# Substitutions in a helical minibinder against zinc finger MYND domain-containing protein 12-like

The target, from Neognathae and possibly a single domain of the protein: VYLASSTFGVKSIETSGGYFHMANIFLRQNKMDVANSLYAKVTGIWHASLLQALHAREQILKSRPETSPSTEDEEVGEDGLTDAQRAEAIQVLKAVLDVREQEPKQQPGETARVLHALAMLYYLLADLPKAEEMGRRAFDLVKQLPQQESLEAIGHLLMLINPEPSRTK

The starting 83-residue minibinder: SKKEIKKLIKEKKKQFSAFLESYMENVDEKADKLDKLEKGGSGGDEEIEEIEEDLEDLFQIFEDENAKFEKFMKILIKLLKNQ

Predicted complex (target, then binder):
């Protein structure tokens, strides 16, 4: 059952806009439970796609980082996303984050997922200061949750962003 | 051929994008109409409820089209891998 949801990858990106648009409509109608469910689906689609993009980029960098130009699909970068898709991801994920942070009833697990996705996105964009900020916020939230399965992935991302151990707590 | 499969994938994505554009326009039209009724204060509960049902119907249409698109794309991607 849940293995099927992990296949939301790049194919599901085309559908995220429809879910995001309808979530915004339900938010305007003050139907918060439905809107939040749809925002969670949007977050999940981008989170899965960005994980795949991160892994794809690492594979390319291991084999031929300097000599791996975009080839057959000029619109698609080293991470498998187009510039338009990356711009869309920024706009959508930041909007979802704003909604999550402004809600009176906080859902820190969902907020952490959005922050984790943003951290991956900013890392892929080489905006390391923003990637570190989002990743640390996601890490701190997940540390306080009963389900911490993403903590290792976020920690790994933070090490990719800043490999020097300057923070000891 | 691999080239023909890639062409079909691109064409299907274009068709789905066109559907999404039309879908979003229909949703926006319904949402704007609902906003006017609520701001007017004289809109009947029956008319508001009807529009809300229309929005839910449009969402179901989107989910049906999304399912068809993903199924078709899964088939094409599998064929592309077999080339």
């Amino acid at each position: 059952v849940y293995l099927a949801s992990s296949t939301f990858g790049v194919k599901s990106i085309e559908t995220s806009g429809g879910y995001f648009h309808m979530a915004n409509i339900f938010l305007r109608q003050n139907k918060m439970d439905v809107a939040n469910s749809l925002y969670a689906k949007v977050t999940g689609i981008w989170h899965a796609s960005l994980l795949q993009a991160l892994h794809a980029r690492e594979q390319i960098l291991k084999s031929r980082p300097e000599t791996s130009p975009s080839t057959e699909d000029e619109e698609v970068g080293e991470d498998g996303l187009t510039d338009a898709q990356r711009a869309e991801a920024i706009q959508v994920l930041k909007a979802v984050l704003d909604v999550r942070e402004q809600e009176p009833k906080q859902q820190p697990g969902e907020t952490a997922r959005v922050l984790h996705a943003l951290a991956m996105l900013y890392y892929l964009l080489a905006d390391l200061p923003k990637a570190e900020e989002m990743g640390r916020r996601a890490f701190d939230l997940v540390k306080q949750l009963p389900q911490q399965e993403s903590l290792e992935a976020i920690g790994h991302l933070l090490m990719l962003i800043n490999p020097e151990p300057s923070r000891t707590k | 051929s691999k080239k023909e499969i890639k062409k079909l994938i691109k064409e299907k994505k274009k068709q789905f994008s066109a559907f999404l554009e039309s879908y979003m326009e229909n949703v926006d039209e319904k949402a704007d109409k609902l906003d006017k009724l609520e701001k007017g204060g004289s809109g009947g509960d029956e008319e508001i409820e009807e529009i809300e049902e229309d929005l839910e119907d449009l969402f179901q249409i989107f989910e049906d089209e999304n399912a068809k698109f993903e199924k078709f794309m899964k088939i094409l991607i599998k064929l592309l891998k077999n080339q």

The site ran along a helical stretch of the target from Glu14 to Gln29, flanked by loop residues Ser12 and Lys31. At its middle, Gly17 and Gly18 left the backbone accessible among the larger Tyr19, His21 and Met22. The binder's first helix followed target Glu14, His21, Ile25 and Arg28, while its second covered Thr15, Tyr19 and Leu38.

All structures and outcomes here were computed, and none was confirmed by experiment. Each variant was made from the best design so far, called the template.

## E56P

Against the template, the E56P variant lost heavily on predicted affinity. Binder Glu56, in the second helix, had no stable contact with the target, yet with proline there the complex could not be modelled reliably. Proline lacks the amide hydrogen that a helix needs, so it probably disturbed the segment carrying binder Phe59 and Phe62.

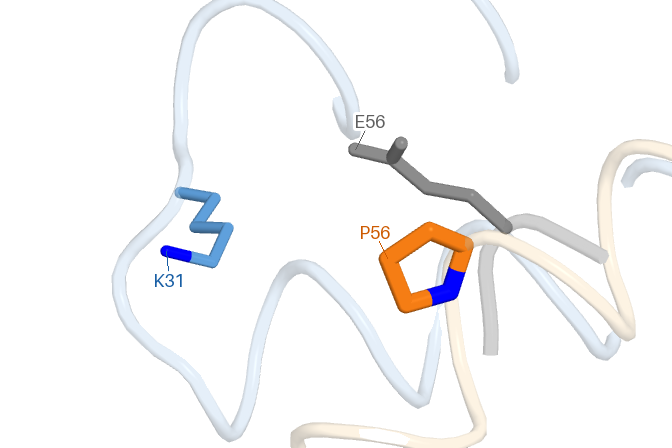
E56P near target Lys31, with the old side chain in gray, the new one in orange and the target in blue. The close-ups each come from a single predicted structure, whose polar contacts are dashed; only those that persist from model to model count as bonds in the text.

## E38A, F59Y and E70K

With E38A, F59Y and E70K, binding was expected to be far poorer. In the template, binder Phe59 lay against target Tyr19, Met22 and Leu38, binder Glu70 hydrogen-bonded to target Ser12, and binder Glu38 had no regular partner. The variant gave no dependable bound structure. A buried hydroxyl at 59 or the charge reversal at 70 could have been responsible, but neither was tested alone.

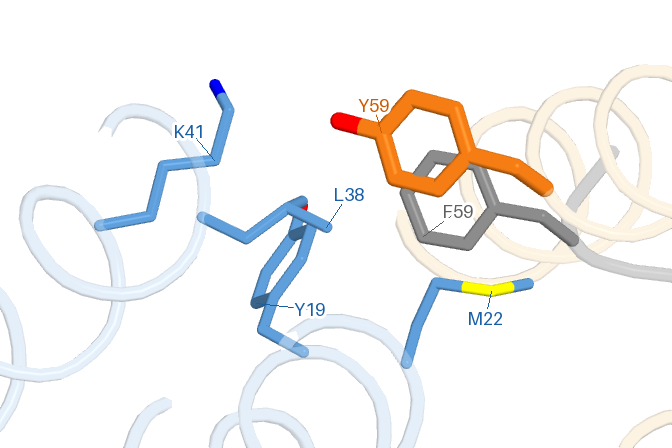
F59Y with target Tyr19, Met22, Leu38 and Lys41.

## F62Y

Predicted affinity after F62Y stood above that of the template. Binder Phe62, in the second helix, had rested on target Thr15, Gly18 and Tyr19. Tyrosine kept the packing against Gly18 and Tyr19 and added hydrogen bonds to the backbone of Thr15 and Gly18. Its hydroxyl seems to have exploited the main chain left open around the glycine. F62Y was carried forward.

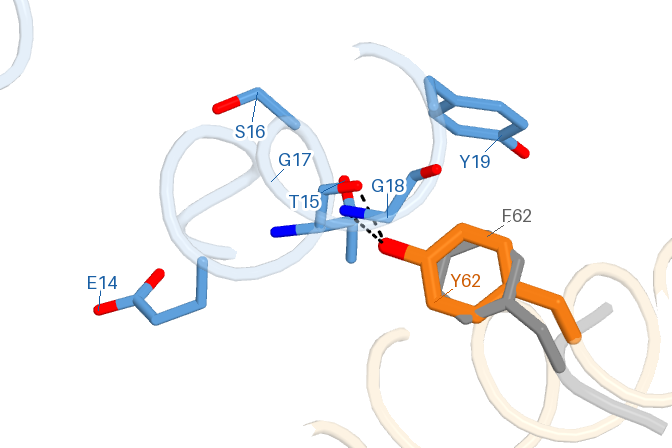
F62Y with the target stretch from Glu14 to Tyr19.

## V27S

The V27S variant beat the template on predicted affinity by a wide margin. Binder Val27, in the first helix, had touched target His21, Met22 and Ile25, and serine exchanged that packing for a hydrogen bond to His21. The backbone of binder Met24 also bonded to that histidine, and binder Tyr23 settled onto target Gly18. A smaller, polar side chain may have let the helix seat more closely. This variant became the template.

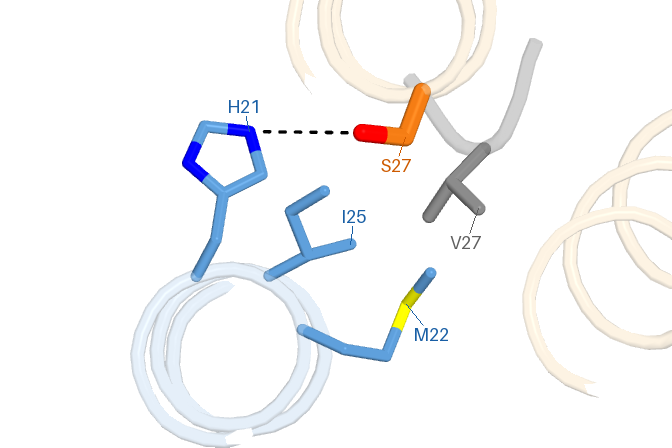
V27S with target His21, Met22 and Ile25.

## L20T, M24Y and M73N

With L20T, M24Y and M73N, binding was predicted to be poorer. Binder Leu20 had grazed target Glu14, Gly17 and Gly18, whereas threonine made no lasting contact. Tyr24 covered target Gly17 and His21 as methionine had, but bonded to the Gly17 backbone and no longer to His21. Asn73 brushed target Ser12, which Met73 had not. The loss could not be assigned to any one substitution.

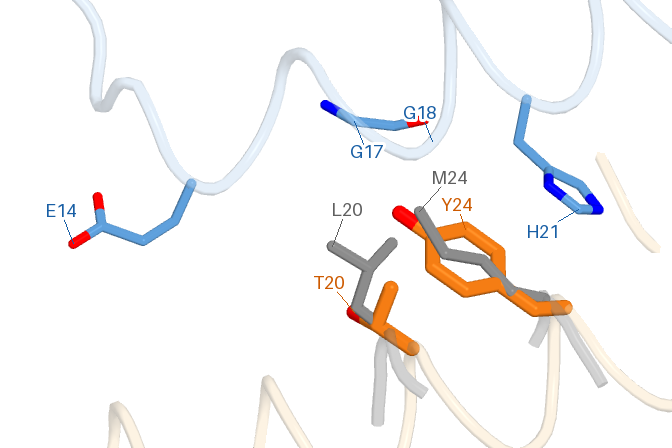
M24Y and L20T with target Glu14, Gly17, Gly18 and His21.

## M24F, E52D and F69V

Computed affinity after M24F, E52D and F69V fell far below the template's. All three binder positions had been engaged: Met24 with target Gly17 and His21, Glu52 in a salt bridge to target Lys31, and Phe69 against target Glu14. No trustworthy arrangement emerged for the variant, so there were no new contacts to show which change mattered.

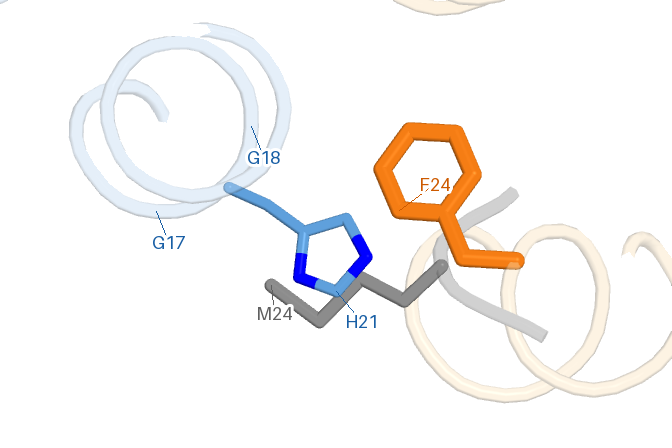
M24F, with the variant laid onto the template's pose, beside target Gly17, Gly18 and His21.

## F69Q

The F69Q variant lost badly to the template on modelled affinity. The ring of binder Phe69 had leaned on target Glu14, which glutamine only skimmed. The binder shifted, and although its Leu55 reached target Met22, its Lys13, Phe16 and Met24 lost contacts with target Glu14, Thr15 and Gly17, respectively. The ring probably braced this end of the interface.

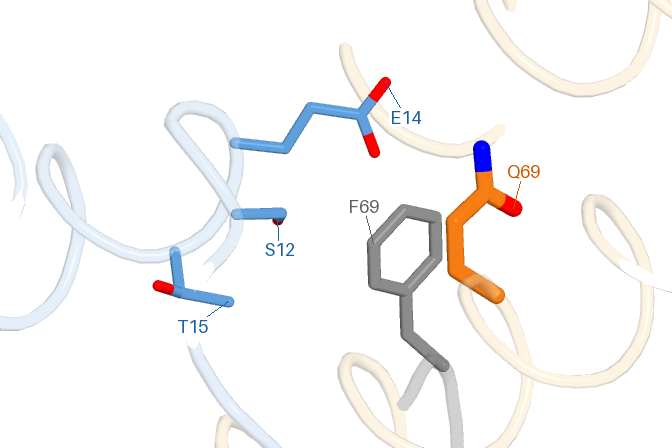
F69Q with target Ser12, Glu14 and Thr15.

## A31D

With A31D, binding was expected to be comparable to the template's. Aspartate kept the alanine's contact with target Ile25 and formed a salt bridge to target Arg28. However, binder Asp32 lost its own bridge to that arginine, as did binder Glu52 to target Lys31. The new charge apparently just redistributed the pairing, and it was not kept.

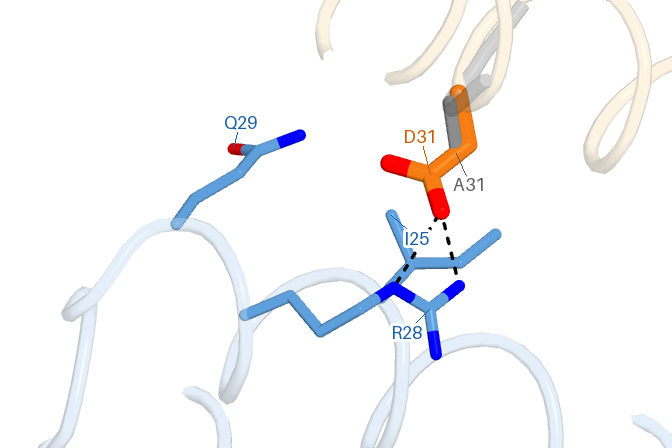
A31D with target Ile25, Arg28 and Gln29.

## Y23V, E63F and K74M

Predicted affinity after Y23V, E63F and K74M stood far below that of the template. Valine gave up the hold of binder Tyr23 on target Gly18 and Met22. Phe63 packed against target Tyr19, which the glutamate had hardly reached, and position 74, previously free, met target Phe8. The binder moved, parting its Met24 from target Gly17 and its Phe59 from target Tyr19. The added hydrophobic contacts evidently did not make up for the losses.

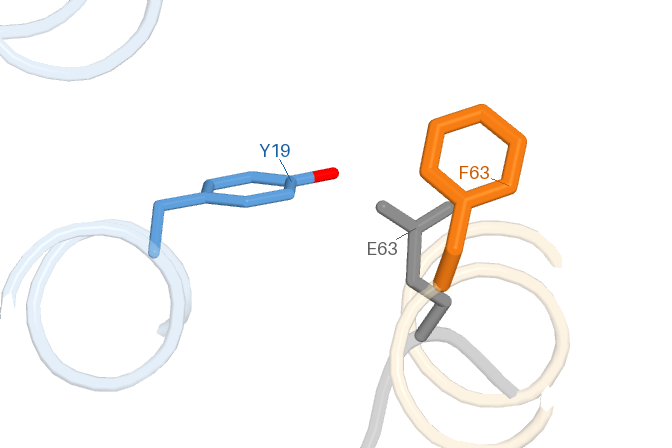
E63F with target Tyr19.

## Y23K

The Y23K variant trailed the template on predicted affinity. Like valine, lysine failed to replace the ring on target Gly18 and Met22. Binder Glu56 took over from Glu52 at target Lys31, and binder Leu55 and Asn66 gained contacts with target Ile25 and Tyr19, respectively. The net loss suggests that this patch suits a flat ring better than a flexible, charged chain.

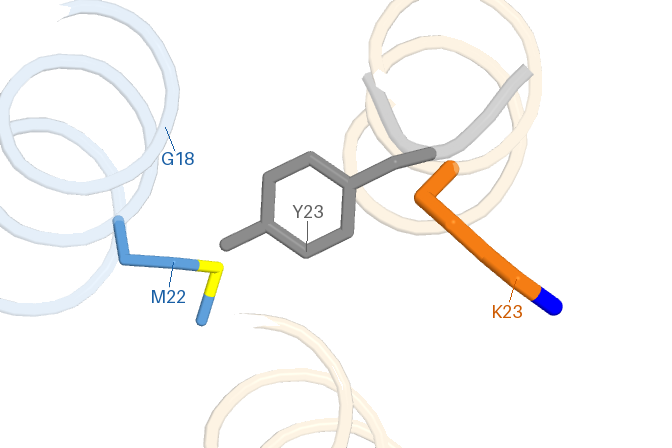
Y23K with target Gly18 and Met22.

## K74T

With K74T, binding was predicted to be about the same. Neither lysine nor threonine at this second-helix position held on to the target, which fits the indifference. Binder Leu55 picked up target Ile25, but the template stayed as it was.

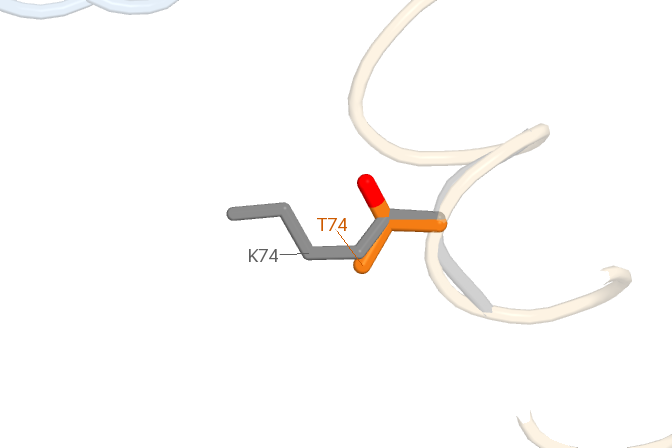
K74T, with the old binder laid onto the new pose and no target residue near enough to draw.

## L20Y

Modelled affinity after L20Y dropped far below the template's. Tyrosine pressed on target Gly17, where leucine had made only glancing contact. The binder was displaced: its Lys13 and Phe16 let go of target Glu14, and its Met24 left target Gly17. There was probably too little room here for a large ring.

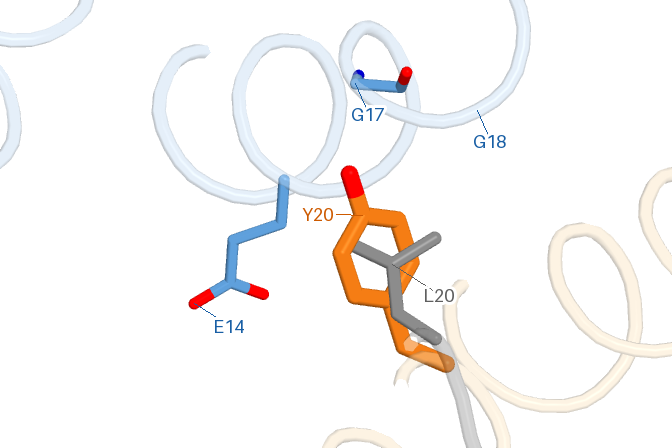
L20Y with target Glu14, Gly17 and Gly18.

## Y62W

Against the template, the Y62W variant lost on computed affinity. Tryptophan covered target Thr15, Gly18 and Tyr19 but lacked the tyrosine's hydrogen bond to the Thr15 backbone. As the binder shifted, its Leu55 gained target Ile25, while its Lys13, Tyr23 and Met24 lost target Glu14, Gly18 and Gly17, respectively. Both the extra bulk and the missing hydroxyl may have counted.

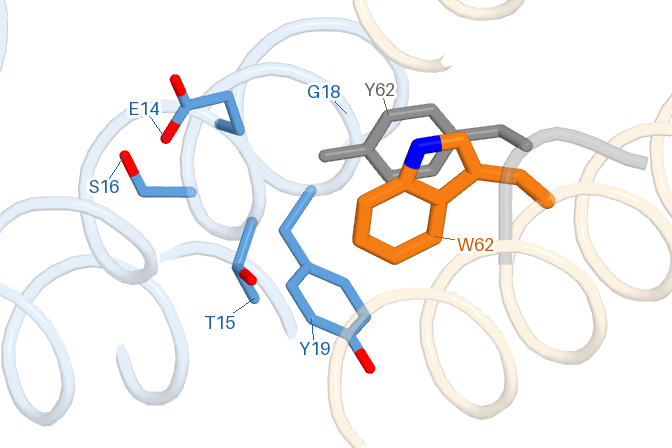
Y62W with target Glu14, Thr15, Ser16, Gly18 and Tyr19.

## K6R, N66A and E70D

With K6R, N66A and E70D, binding was expected to be better. Binder Lys6, initially paired with target Glu72, had no consistent partner by now, and arginine found none. Ala66 stayed against target Thr15 but gave up the asparagine's hydrogen bond to target Tyr19. Asp70 kept the glutamate's hydrogen bonds to the side chain and backbone of target Ser12, while its packing moved from Ser12 to Lys11. Shorter side chains may have fitted this end more snugly, though none can be credited alone. All three entered the template.

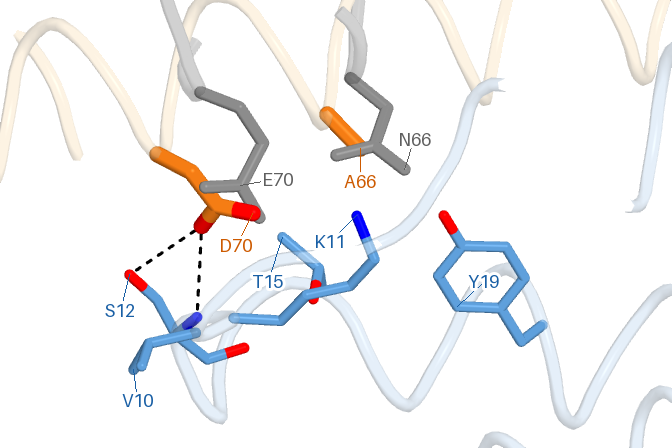
E70D and N66A with target Val10, Lys11, Ser12, Thr15 and Tyr19.

## D28T

Predicted affinity after D28T stood level with the template's. Threonine preserved the hydrogen bond from binder Asp28 to target His21, suggesting that the charge was dispensable. Binder Tyr23 lost a bond that it had by then formed to the backbone of target Gly18. The substitution was not adopted.

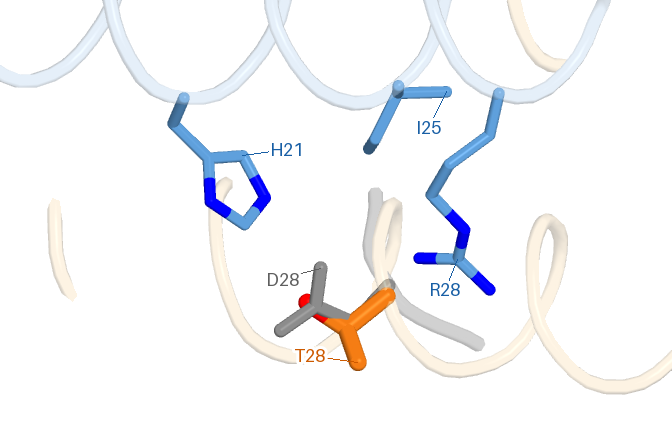
D28T with target His21, Ile25 and Arg28.

## Y23F

The Y23F variant tied with the template on modelled affinity. Phenylalanine could not hydrogen-bond to the backbone of target Gly18, but it still lay over Gly18 and Met22. Taken with Y23K, this pointed to the ring as the useful part. The template kept its tyrosine.

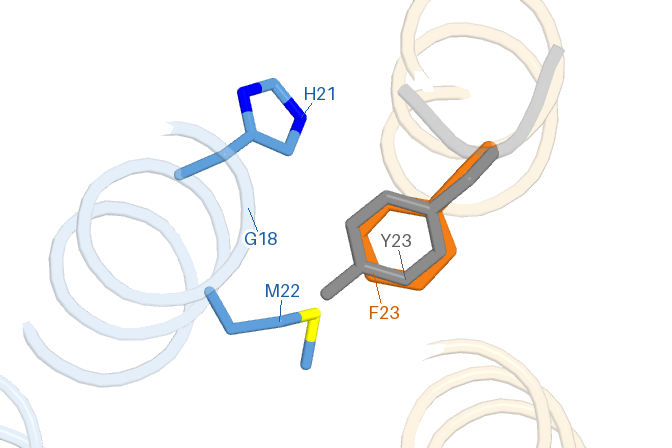
Y23F with target Gly18, His21 and Met22.

## A31Q

With A31Q, binding was predicted to be comparable. Glutamine extended the alanine's contact from target Ile25 to Arg28 and Gln29, hydrogen-bonding to the latter. Meanwhile, binder Tyr23 lost its bond to target Gly18, and binder Glu52 its salt bridge to target Lys31. Gains and losses may have cancelled, and alanine stayed.

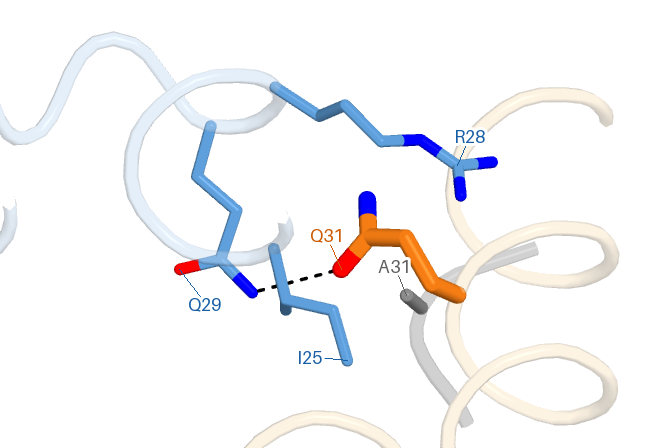
A31Q with target Ile25, Arg28 and Gln29.

## The final design and what the target wants

The best design carried K6R, V27S, F62Y, N66A and E70D. It was predicted to bind far better than the start, with a confidently modelled interface.

Its sequence: SKKEIRKLIKEKKKQFSAFLESYMENSDEKADKLDKLEKGGSGGDEEIEEIEEDLEDLFQIYEDEAAKFDKFMKILIKLLKNQ

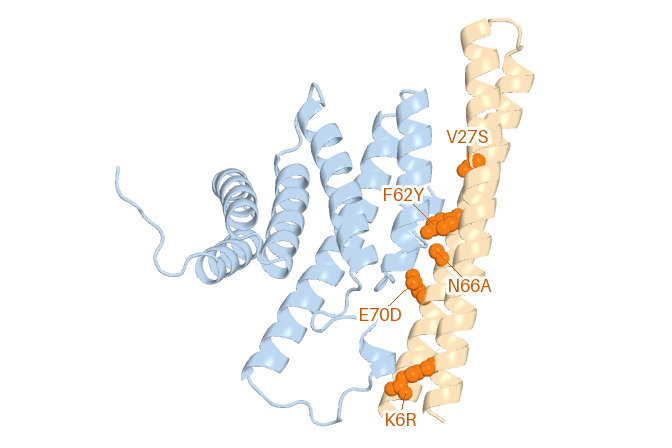
The whole final complex, with the target in pale blue, the binder in pale orange and the side chains that differ from the start as orange spheres.

The predictions favored aromatic rings around target Gly18 and a small polar partner for target His21. On the binder, that meant tyrosine or phenylalanine at 23, serine at 27, and tyrosine at 62, where the hydroxyl reached the target backbone. They also favored keeping binder Phe69 against target Glu14. Binder Ala66 and Asp70 were supported only as part of a group, and Met24 and Phe59 seem worth preserving, although they too were changed only in combination.

Binder positions 28, 31 and 74 tolerated the single substitutions tried, and extra contacts at 31 brought no predicted gain. The predictions disfavored proline at 56, lysine at 23, glutamine at 69, and added bulk near the target's glycines, whether tyrosine at 20 or tryptophan at 62.